Designing a helical minibinder against ribosomal protein uS8

A site made of strands, loops and a short stretch of helix presents charged groups, nonpolar side chains and bare backbone close together, and a binder has to repay each for the water it displaces. Our site lies on small ribosomal subunit protein uS8 from Katanobacteria.

The target sequence is: MVMDTISNMLSSIKNASAVGKEFVELPYTKVNEAILEVLKKADFVAEAKVFKEKESSHKSLHIDLLYDDLGAPKIRKAGRISKPGRRIFKGYTELKRFVPGTGVWVVSTPRGILSSNEAKSKKLGGEIICEVM

The starting design, a 73-residue minibinder, is: DEDEEEMERLFRMIFELLFEIYEYIEEIGDEEKEEAAEKLEEELDNAKSIEDYEKIFAKAERLLEELEEEAQQ

Predicted complex (target, then binder):
């Protein structure tokens, strides 16, 4: 079975954070880059950069992980919500609003991949990709 | 619940149309049709019945057709 690249990224970040790694590197996808931008804006990752190693034919993502003042990982939970066999769409009033720093829904809207707070303020509903807390 | 499943299906179908609509709007830059798409989002959020969703679906189909014709010019 072909692995879901979004689920793979989320699992990789969560696992690396749990053991205190400074960064994770993963194969590039356009969707994962957009998800990471949302996570960066919500302060769940420090940075995400696209790079290509010497002699590699494909691009990769370098993801700098975040920890709080006590050394605990910023991301404690990360999971897919919408899946190919059961896609989850919600209107903007049904999107979860988070106190900044406590969590985020990453939402695929007709105008881009946004946080639930941003999608809600722009009155855009869409597909709920994942939840990060 | 079968009514809930049908409403979820219609919701998904309408958003799939909106995704295509906004692709055309970004490419063409039609402010009037952008306002129409935003209005459809509001109607969808206020919709309460399968009949409401079906009306919104028909409007989204027409808007997409108009954008497709505009893009060919």
């Amino acid at each position: 079975m072909v692995m879901d690249t979004i689920s793979n990224m989320l699992s990789s970040i969560k696992n690396a954070s749990a053991v205190g790694k400074e960064f994770v590197e993963l194969p590039y996808t356009k969707v994962n880059e957009a998800i990471l931008e949302v996570l960066k804006k919500a302060d769940f990752v420090a940075e995400a950069k696209v790079f290509k190693e010497k002699e590699s034919s494909h691009k990769s993502l370098h993801i700098d992980l975040l920890y709080d003042d006590l050394g605990a990982p910023k991301i404690r939970k990360a999971g897919r919500i919408s899946k190919p066999g059961r896609r989850i769409f919600k209107g903007y009033t049904e999107l979860k609003r988070f106190v900044p720093g406590t969590g985020v829904w990453v939402v695929s809207t007709p105008r881009g991949i946004l946080s639930s707070n941003e999608a809600k303020s722009k009155k855009l509903g869409g597909e709920i990709i994942c939840e990060v807390m | 619940d079968e009514d809930e499943e049908e409403m979820e299906r219609l919701f998904r179908m309408i958003f799939e149309l909106l995704f295509e609509i906004y692709e055309y709007i970004e490419e063409i830059g039609d402010e009037e049709k952008e306002e129409a798409a935003e209005k459809l989002e509001e109607e969808l959020d206020n919709a309460k019945s399968i009949e409401d969703y079906e009306k919104i679906f028909a409007k989204a189909e027409r808007l997409l057709e108009e954008l497709e014709e505009e893009a060919q010019q």

Every structure and outcome here is computed, and none is measured. The starting design has no reliably predicted position on the target. Each mutant is made from the best design so far, and all changes are in the binder.

We begin with methionine in place of Phe11, in helix 1, and arginine in place of Glu41, in helix 2. This mutant is predicted to bind less avidly than the start. Neither design docks convincingly, so contacts cannot tell us why, and we keep the start.

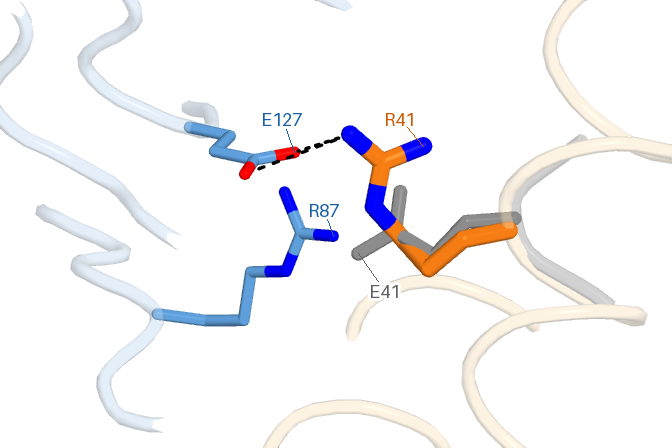
Arginine in place of Glu41 near target Arg87 and Glu127, with the old binder laid onto the new pose, the old side chain gray, the new one orange and target residues blue. In every panel, a dashed line is a polar contact in that particular model; the text follows the consensus of the predictions, so the two can differ.

Next come tryptophan in place of Phe19, in helix 1, and lysine in place of Glu41. Relative to the start, the modelled mutant probably binds worse. It enlarges a ring and reverses a charge, but its placement is too uncertain to suggest a cause. We keep neither change.

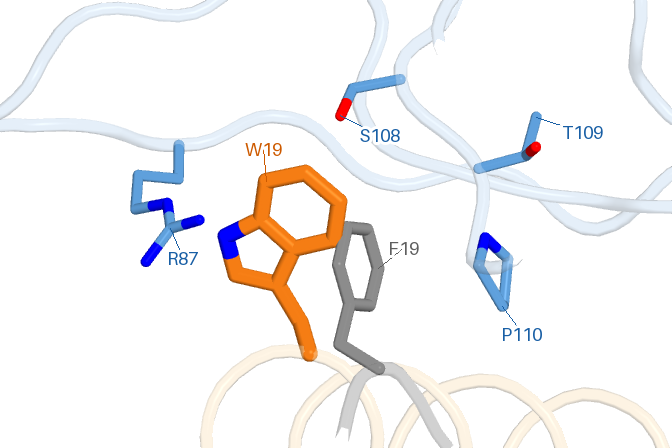
Tryptophan in place of Phe19, with target Arg87, Ser108, Thr109 and Pro110.

With methionine in place of Phe15, in helix 1, and aspartate in place of Glu34, in helix 2, binding is expected to weaken. An aromatic ring is lost and an acid shortened, again with no dependable interface to interpret. The start stands.

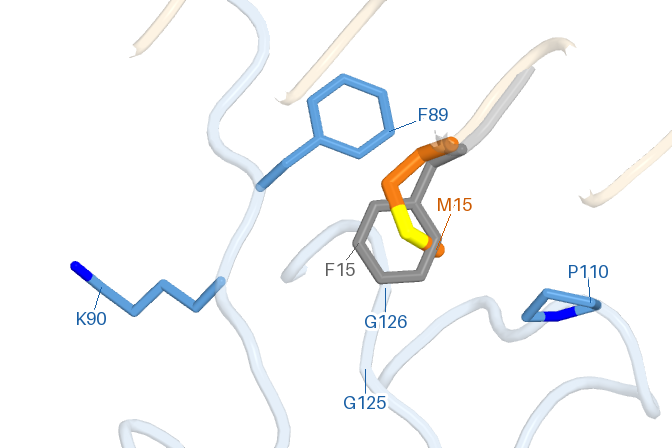
Methionine in place of Phe15, with target Phe89, Lys90, Pro110, Gly125 and Gly126.

The mutant with lysine in place of Phe11 and glutamine in place of Arg12, both in helix 1, is predicted to be strongly affinity-enhancing. The binder now takes a definite position. Both new side chains rest against target Phe89, and Lys11 forms a salt bridge with target Glu94. Lysine plausibly suits this spot because its hydrocarbon stem can cover a ring while its tip reaches an acid, though we cannot divide the credit between the changes. Both enter the best design so far.

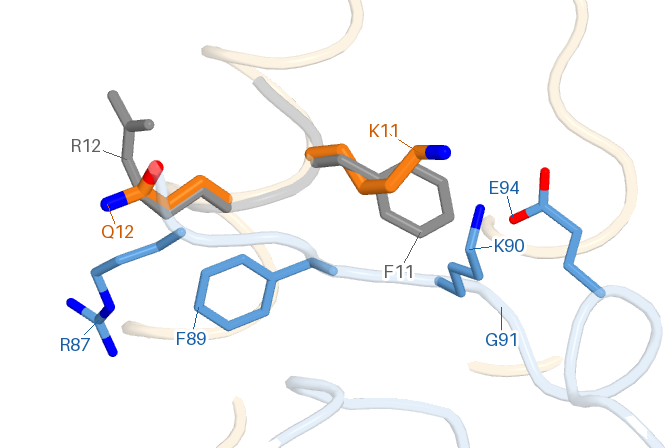
Lysine in place of Phe11 and glutamine in place of Arg12, with target Arg87, Phe89 and Glu94.

Glutamine in place of Leu18, in helix 1, together with threonine in place of Glu34 is computed to be highly detrimental to binding. Leu18 lies against target Pro110, and Glu34 pairs with target Arg111. With both replaced the binder has no settled position, perhaps because a nonpolar contact and a charge pair go at once. We discard the mutant.

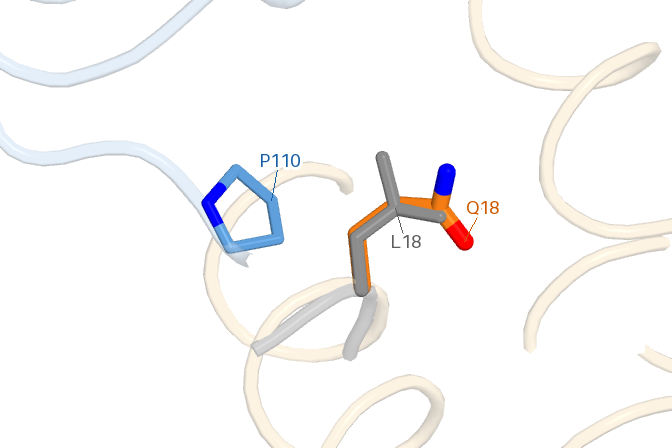
Glutamine in place of Leu18, with target Pro110.

For asparagine in place of Phe15 and arginine in place of Asp45, in helix 2, the predicted verdict is greatly reduced binding. The Phe15 ring covers target Phe89, Lys90, Gly125 and Gly126. Asp45 hydrogen-bonds to the backbone of target Tyr92 and Thr93 and to the Thr93 side chain. A small amide probably cannot stand in for the ring, nor a long cation for a short hydrogen-bond acceptor. Docking becomes uncertain, and neither change stays.

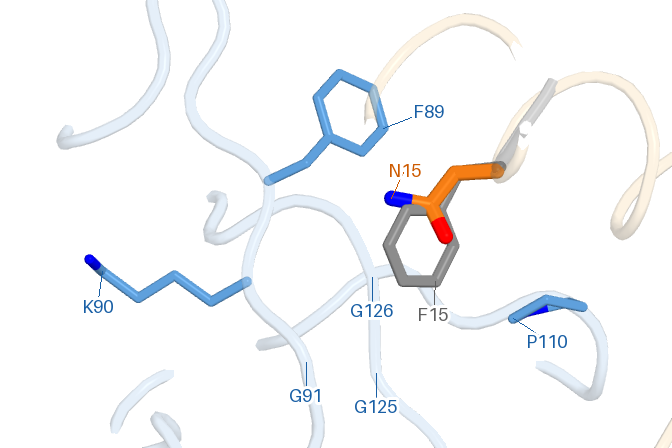
Asparagine in place of Phe15, laid onto the earlier design's pose, with target Phe89, Lys90, Gly125 and Gly126.

The mutant with methionine in place of Glu41 and threonine in place of Ser49 is predicted to bind far more avidly than the best design so far. Glu41 touches target Leu124 and hydrogen-bonds to the backbone of Gly125. Met41 gives up that bond but nestles among target Tyr92, Pro110 and Leu124, while Asp45 gains contact with target Gly91. Position 49, in a binder loop, has no lasting contact before or after, so the likelier explanation is an uncharged, flexible chain filling a nonpolar patch. We carry both changes forward.

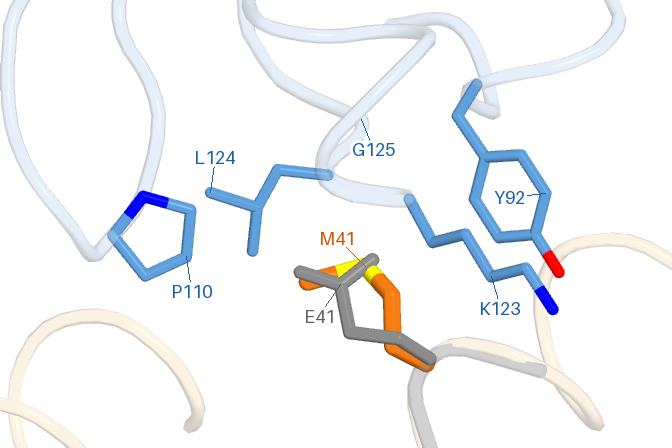
Methionine in place of Glu41, with target Tyr92, Pro110, Leu124 and Gly125.

Now take aspartate in place of Glu26, in helix 1, and tryptophan in place of Asp45. The modelled mutant probably binds much worse. Asp26 gains a salt bridge with target Arg111, and Trp45 leans on target Lys90, Gly91, Tyr92 and Gly125. However, the Asp45 hydrogen bonds vanish, and binder Lys11, Phe15 and Met41 lose target Glu94, Lys90 and Tyr92, respectively. The bulky ring may be shifting the whole interface. We drop both changes.

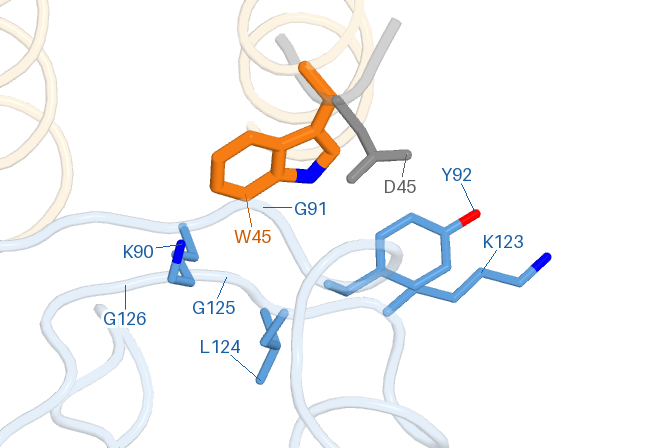
Tryptophan in place of Asp45, with target Lys90, Gly91, Tyr92 and Gly125.

With tryptophan in place of Phe15 and alanine in place of its neighbour Glu16, binding is expected to weaken sharply. Trp15 trades target Lys90 for Pro110, and Ala16 cannot keep the salt bridge to target Arg87. Elsewhere, Met41 leaves target Tyr92 and Pro110, and target Glu94 loses its partner Lys11 and lies near the like-charged Asp45. New contacts, from Tyr22 to target Leu124 and from Asp45 to the backbone of target Gly91, apparently do not compensate. The mutant is set aside.

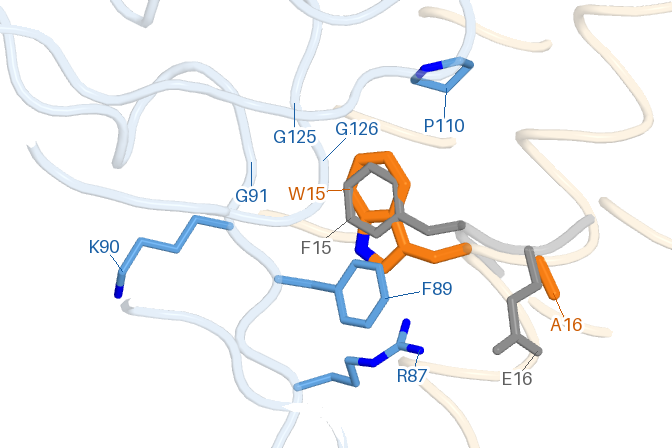
Tryptophan in place of Phe15 and alanine in place of Glu16, with target Arg87, Phe89, Lys90 and Pro110.

Tyrosine in place of Phe15 with proline in place of Met41 is predicted to be strongly affinity-lowering. Both original residues sit against the target, whereas the mutant cannot be placed reliably. Proline may distort helix 2, and the tyrosine hydroxyl may be hard to bury. We keep neither.

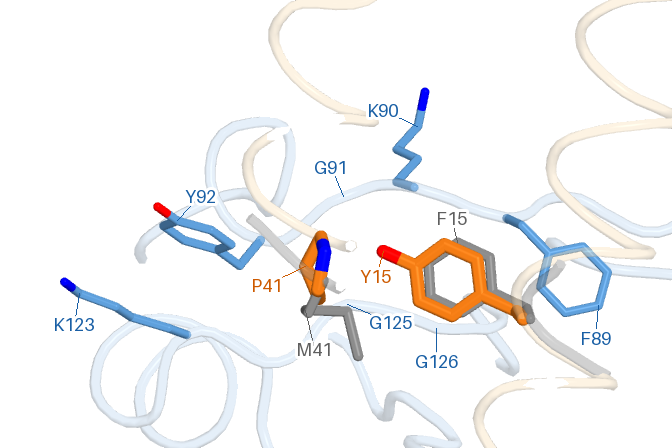
Tyrosine in place of Phe15 and proline in place of Met41, with target Phe89, Tyr92, Gly125 and Gly126.

Phenylalanine in place of Met41 with alanine in place of Asp45 is computed to be very detrimental to binding. Phe41 keeps target Pro110 and Leu124 but exchanges Tyr92 for Gly125. Ala45 still touches target Tyr92 and Thr93, with a backbone hydrogen bond to the latter, yet it has no carboxylate to reproduce the aspartate's network. Either loss could matter, and the pair is dropped.

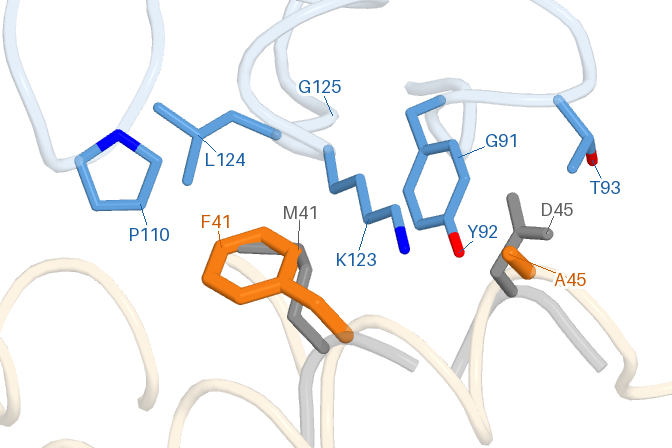
Phenylalanine in place of Met41 and alanine in place of Asp45, with target Tyr92, Thr93, Pro110 and Leu124.

For glutamate in place of Gln12 and leucine in place of Met41, the predicted verdict is reduced binding. Glu12 stays on target Phe89 and adds a salt bridge to Arg87. Leu41, however, only grazes target Tyr92, Lys123, Leu124 and Gly125, and Asp45 loses target Gly91. Branched leucine seems to lack methionine's reach. The best design so far stands.

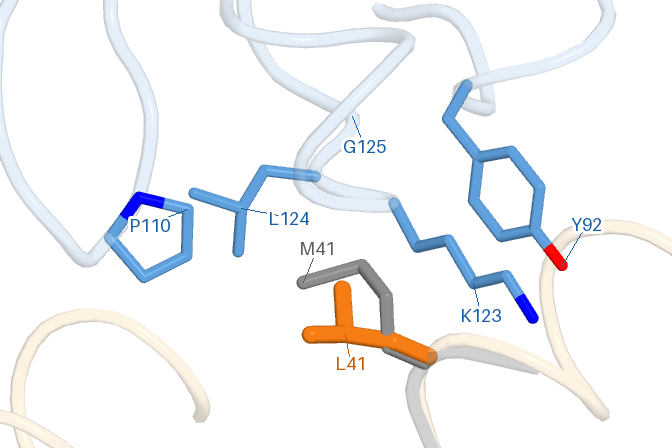
Leucine in place of Met41, with target Tyr92, Pro110, Lys123, Leu124 and Gly125.

The mutant with tryptophan in place of Phe15 and arginine in place of Glu38, in helix 2, is predicted to bind far less avidly. Glu38 merely brushes target Arg111, and Arg38 finds no regular partner. Trp15 again moves from target Lys90 to Pro110, and Met41 again loses target Tyr92 and Pro110. Asp45 also loses its bond to the backbone of target Thr93. The repetition suggests that the larger ring crowds methionine off its patch. Neither change is kept.

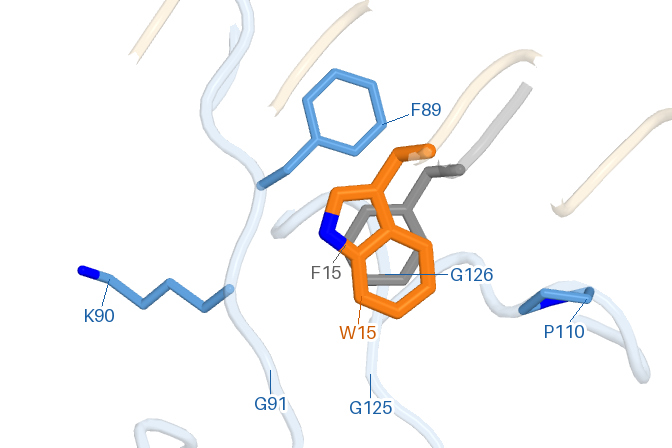
Tryptophan in place of Phe15, with target Phe89, Lys90, Pro110, Gly125 and Gly126.

Consider arginine in place of Lys55 and lysine in place of Glu68, both in helix 3. Relative to the best design so far, the modelled mutant probably binds better. Neither position holds a contact with the target before or after, so the interface does not explain the gain. Both changes go forward.

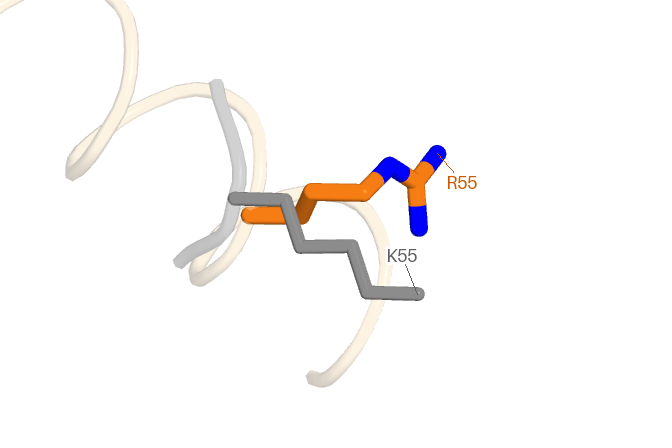
Arginine in place of Lys55, with no target residue near enough to draw.

With tyrosine in place of Glu2 and glutamine in place of Glu20, binding is expected to remain about the same. Old and new side chains at these helix 1 positions make no persistent contact with the target, which fits that outcome. We retain the glutamates.

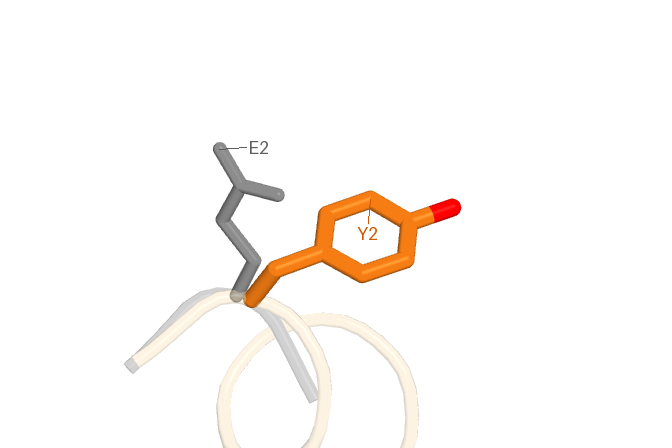
Tyrosine in place of Glu2, with no target residue near enough to draw.

Aspartate in place of Tyr22, in helix 1, with isoleucine in place of Asp45 is predicted to be strongly affinity-lowering. Tyr22 lies across target Pro110 and Arg111, which a small acid would probably cover poorly, and the isoleucine side chain cannot hydrogen-bond to target Tyr92 or Thr93. The mutant loses its defined position, and we discard it.

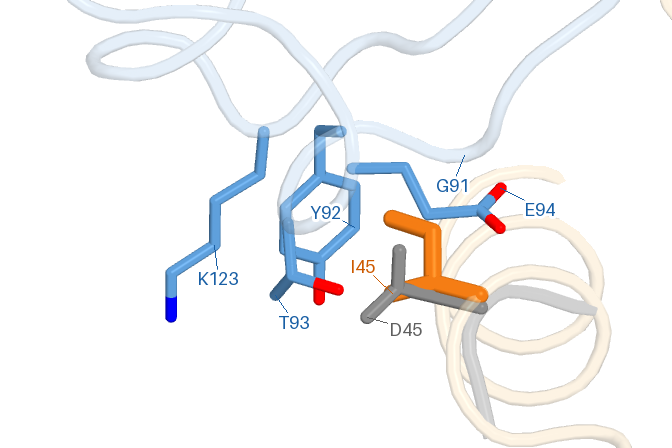
Isoleucine in place of Asp45, laid onto the earlier design's pose, with target Gly91, Tyr92, Thr93 and Glu94.

Lysine in place of Glu31 with aspartate in place of Glu42, both in helix 2, is computed to be roughly neutral for binding. Position 31 engages the target in neither form. Glu42 only skims target Tyr92, while Asp42 hydrogen-bonds to it, perhaps gaining little over a bond to water. The pair is not adopted.

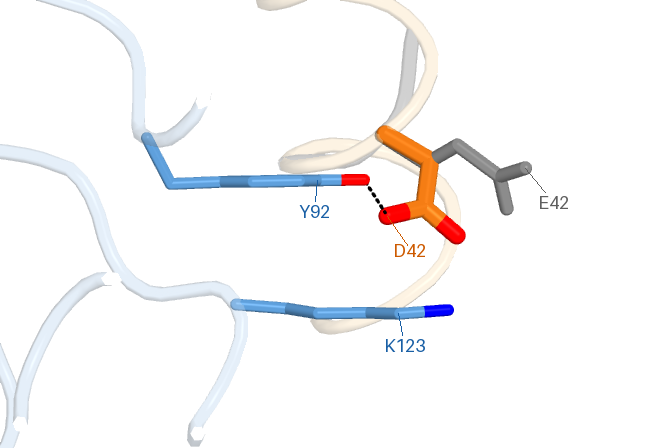
Aspartate in place of Glu42, with target Tyr92 and Lys123.

The best design overall carries Lys11, Gln12, Met41, Thr49, Arg55 and Lys68. It has a confidently modelled interface and is predicted to bind far better than the start.

Its sequence is: DEDEEEMERLKQMIFELLFEIYEYIEEIGDEEKEEAAEKLMEELDNAKTIEDYERIFAKAERLLEELKEEAQQ

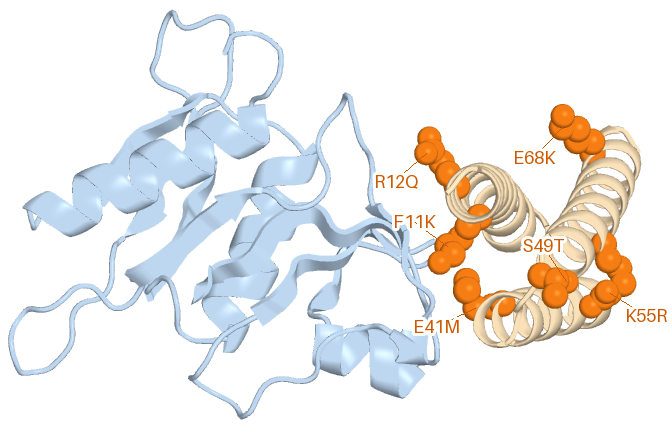
The whole final complex, with the target pale blue, the binder pale orange and side chains that differ from the start as orange spheres.

The predictions favor a binder whose first two helices present a closely fitted nonpolar centre. Phenylalanine at 15 covers target Phe89, Lys90, Gly125 and Gly126, while flexible methionine at 41 reaches target Tyr92, Pro110 and Leu124. The binder's aromatic Phe19 and Tyr22 also meet target Pro110. Beside this centre, the predictions favor a short acid at 45 to hydrogen-bond with target Tyr92 and Thr93. Around the rim, Lys11 and Gln12 lie on target Phe89, and charges are matched: Lys11 with target Glu94, Glu16 with target Arg87, and, in the final model, Glu26 and Glu34 with target Arg111.

Because changes come in pairs, advice about any single position is an inference. With that caution, the predictions argue against enlarging the ring at 15 or making it polar or nonaromatic, against charged, branched or rigid residues at 41, against replacing Asp45, and against putting small or flexible polar side chains at 18 or 22. They also favor preserving the central fit over adding a salt bridge at its expense.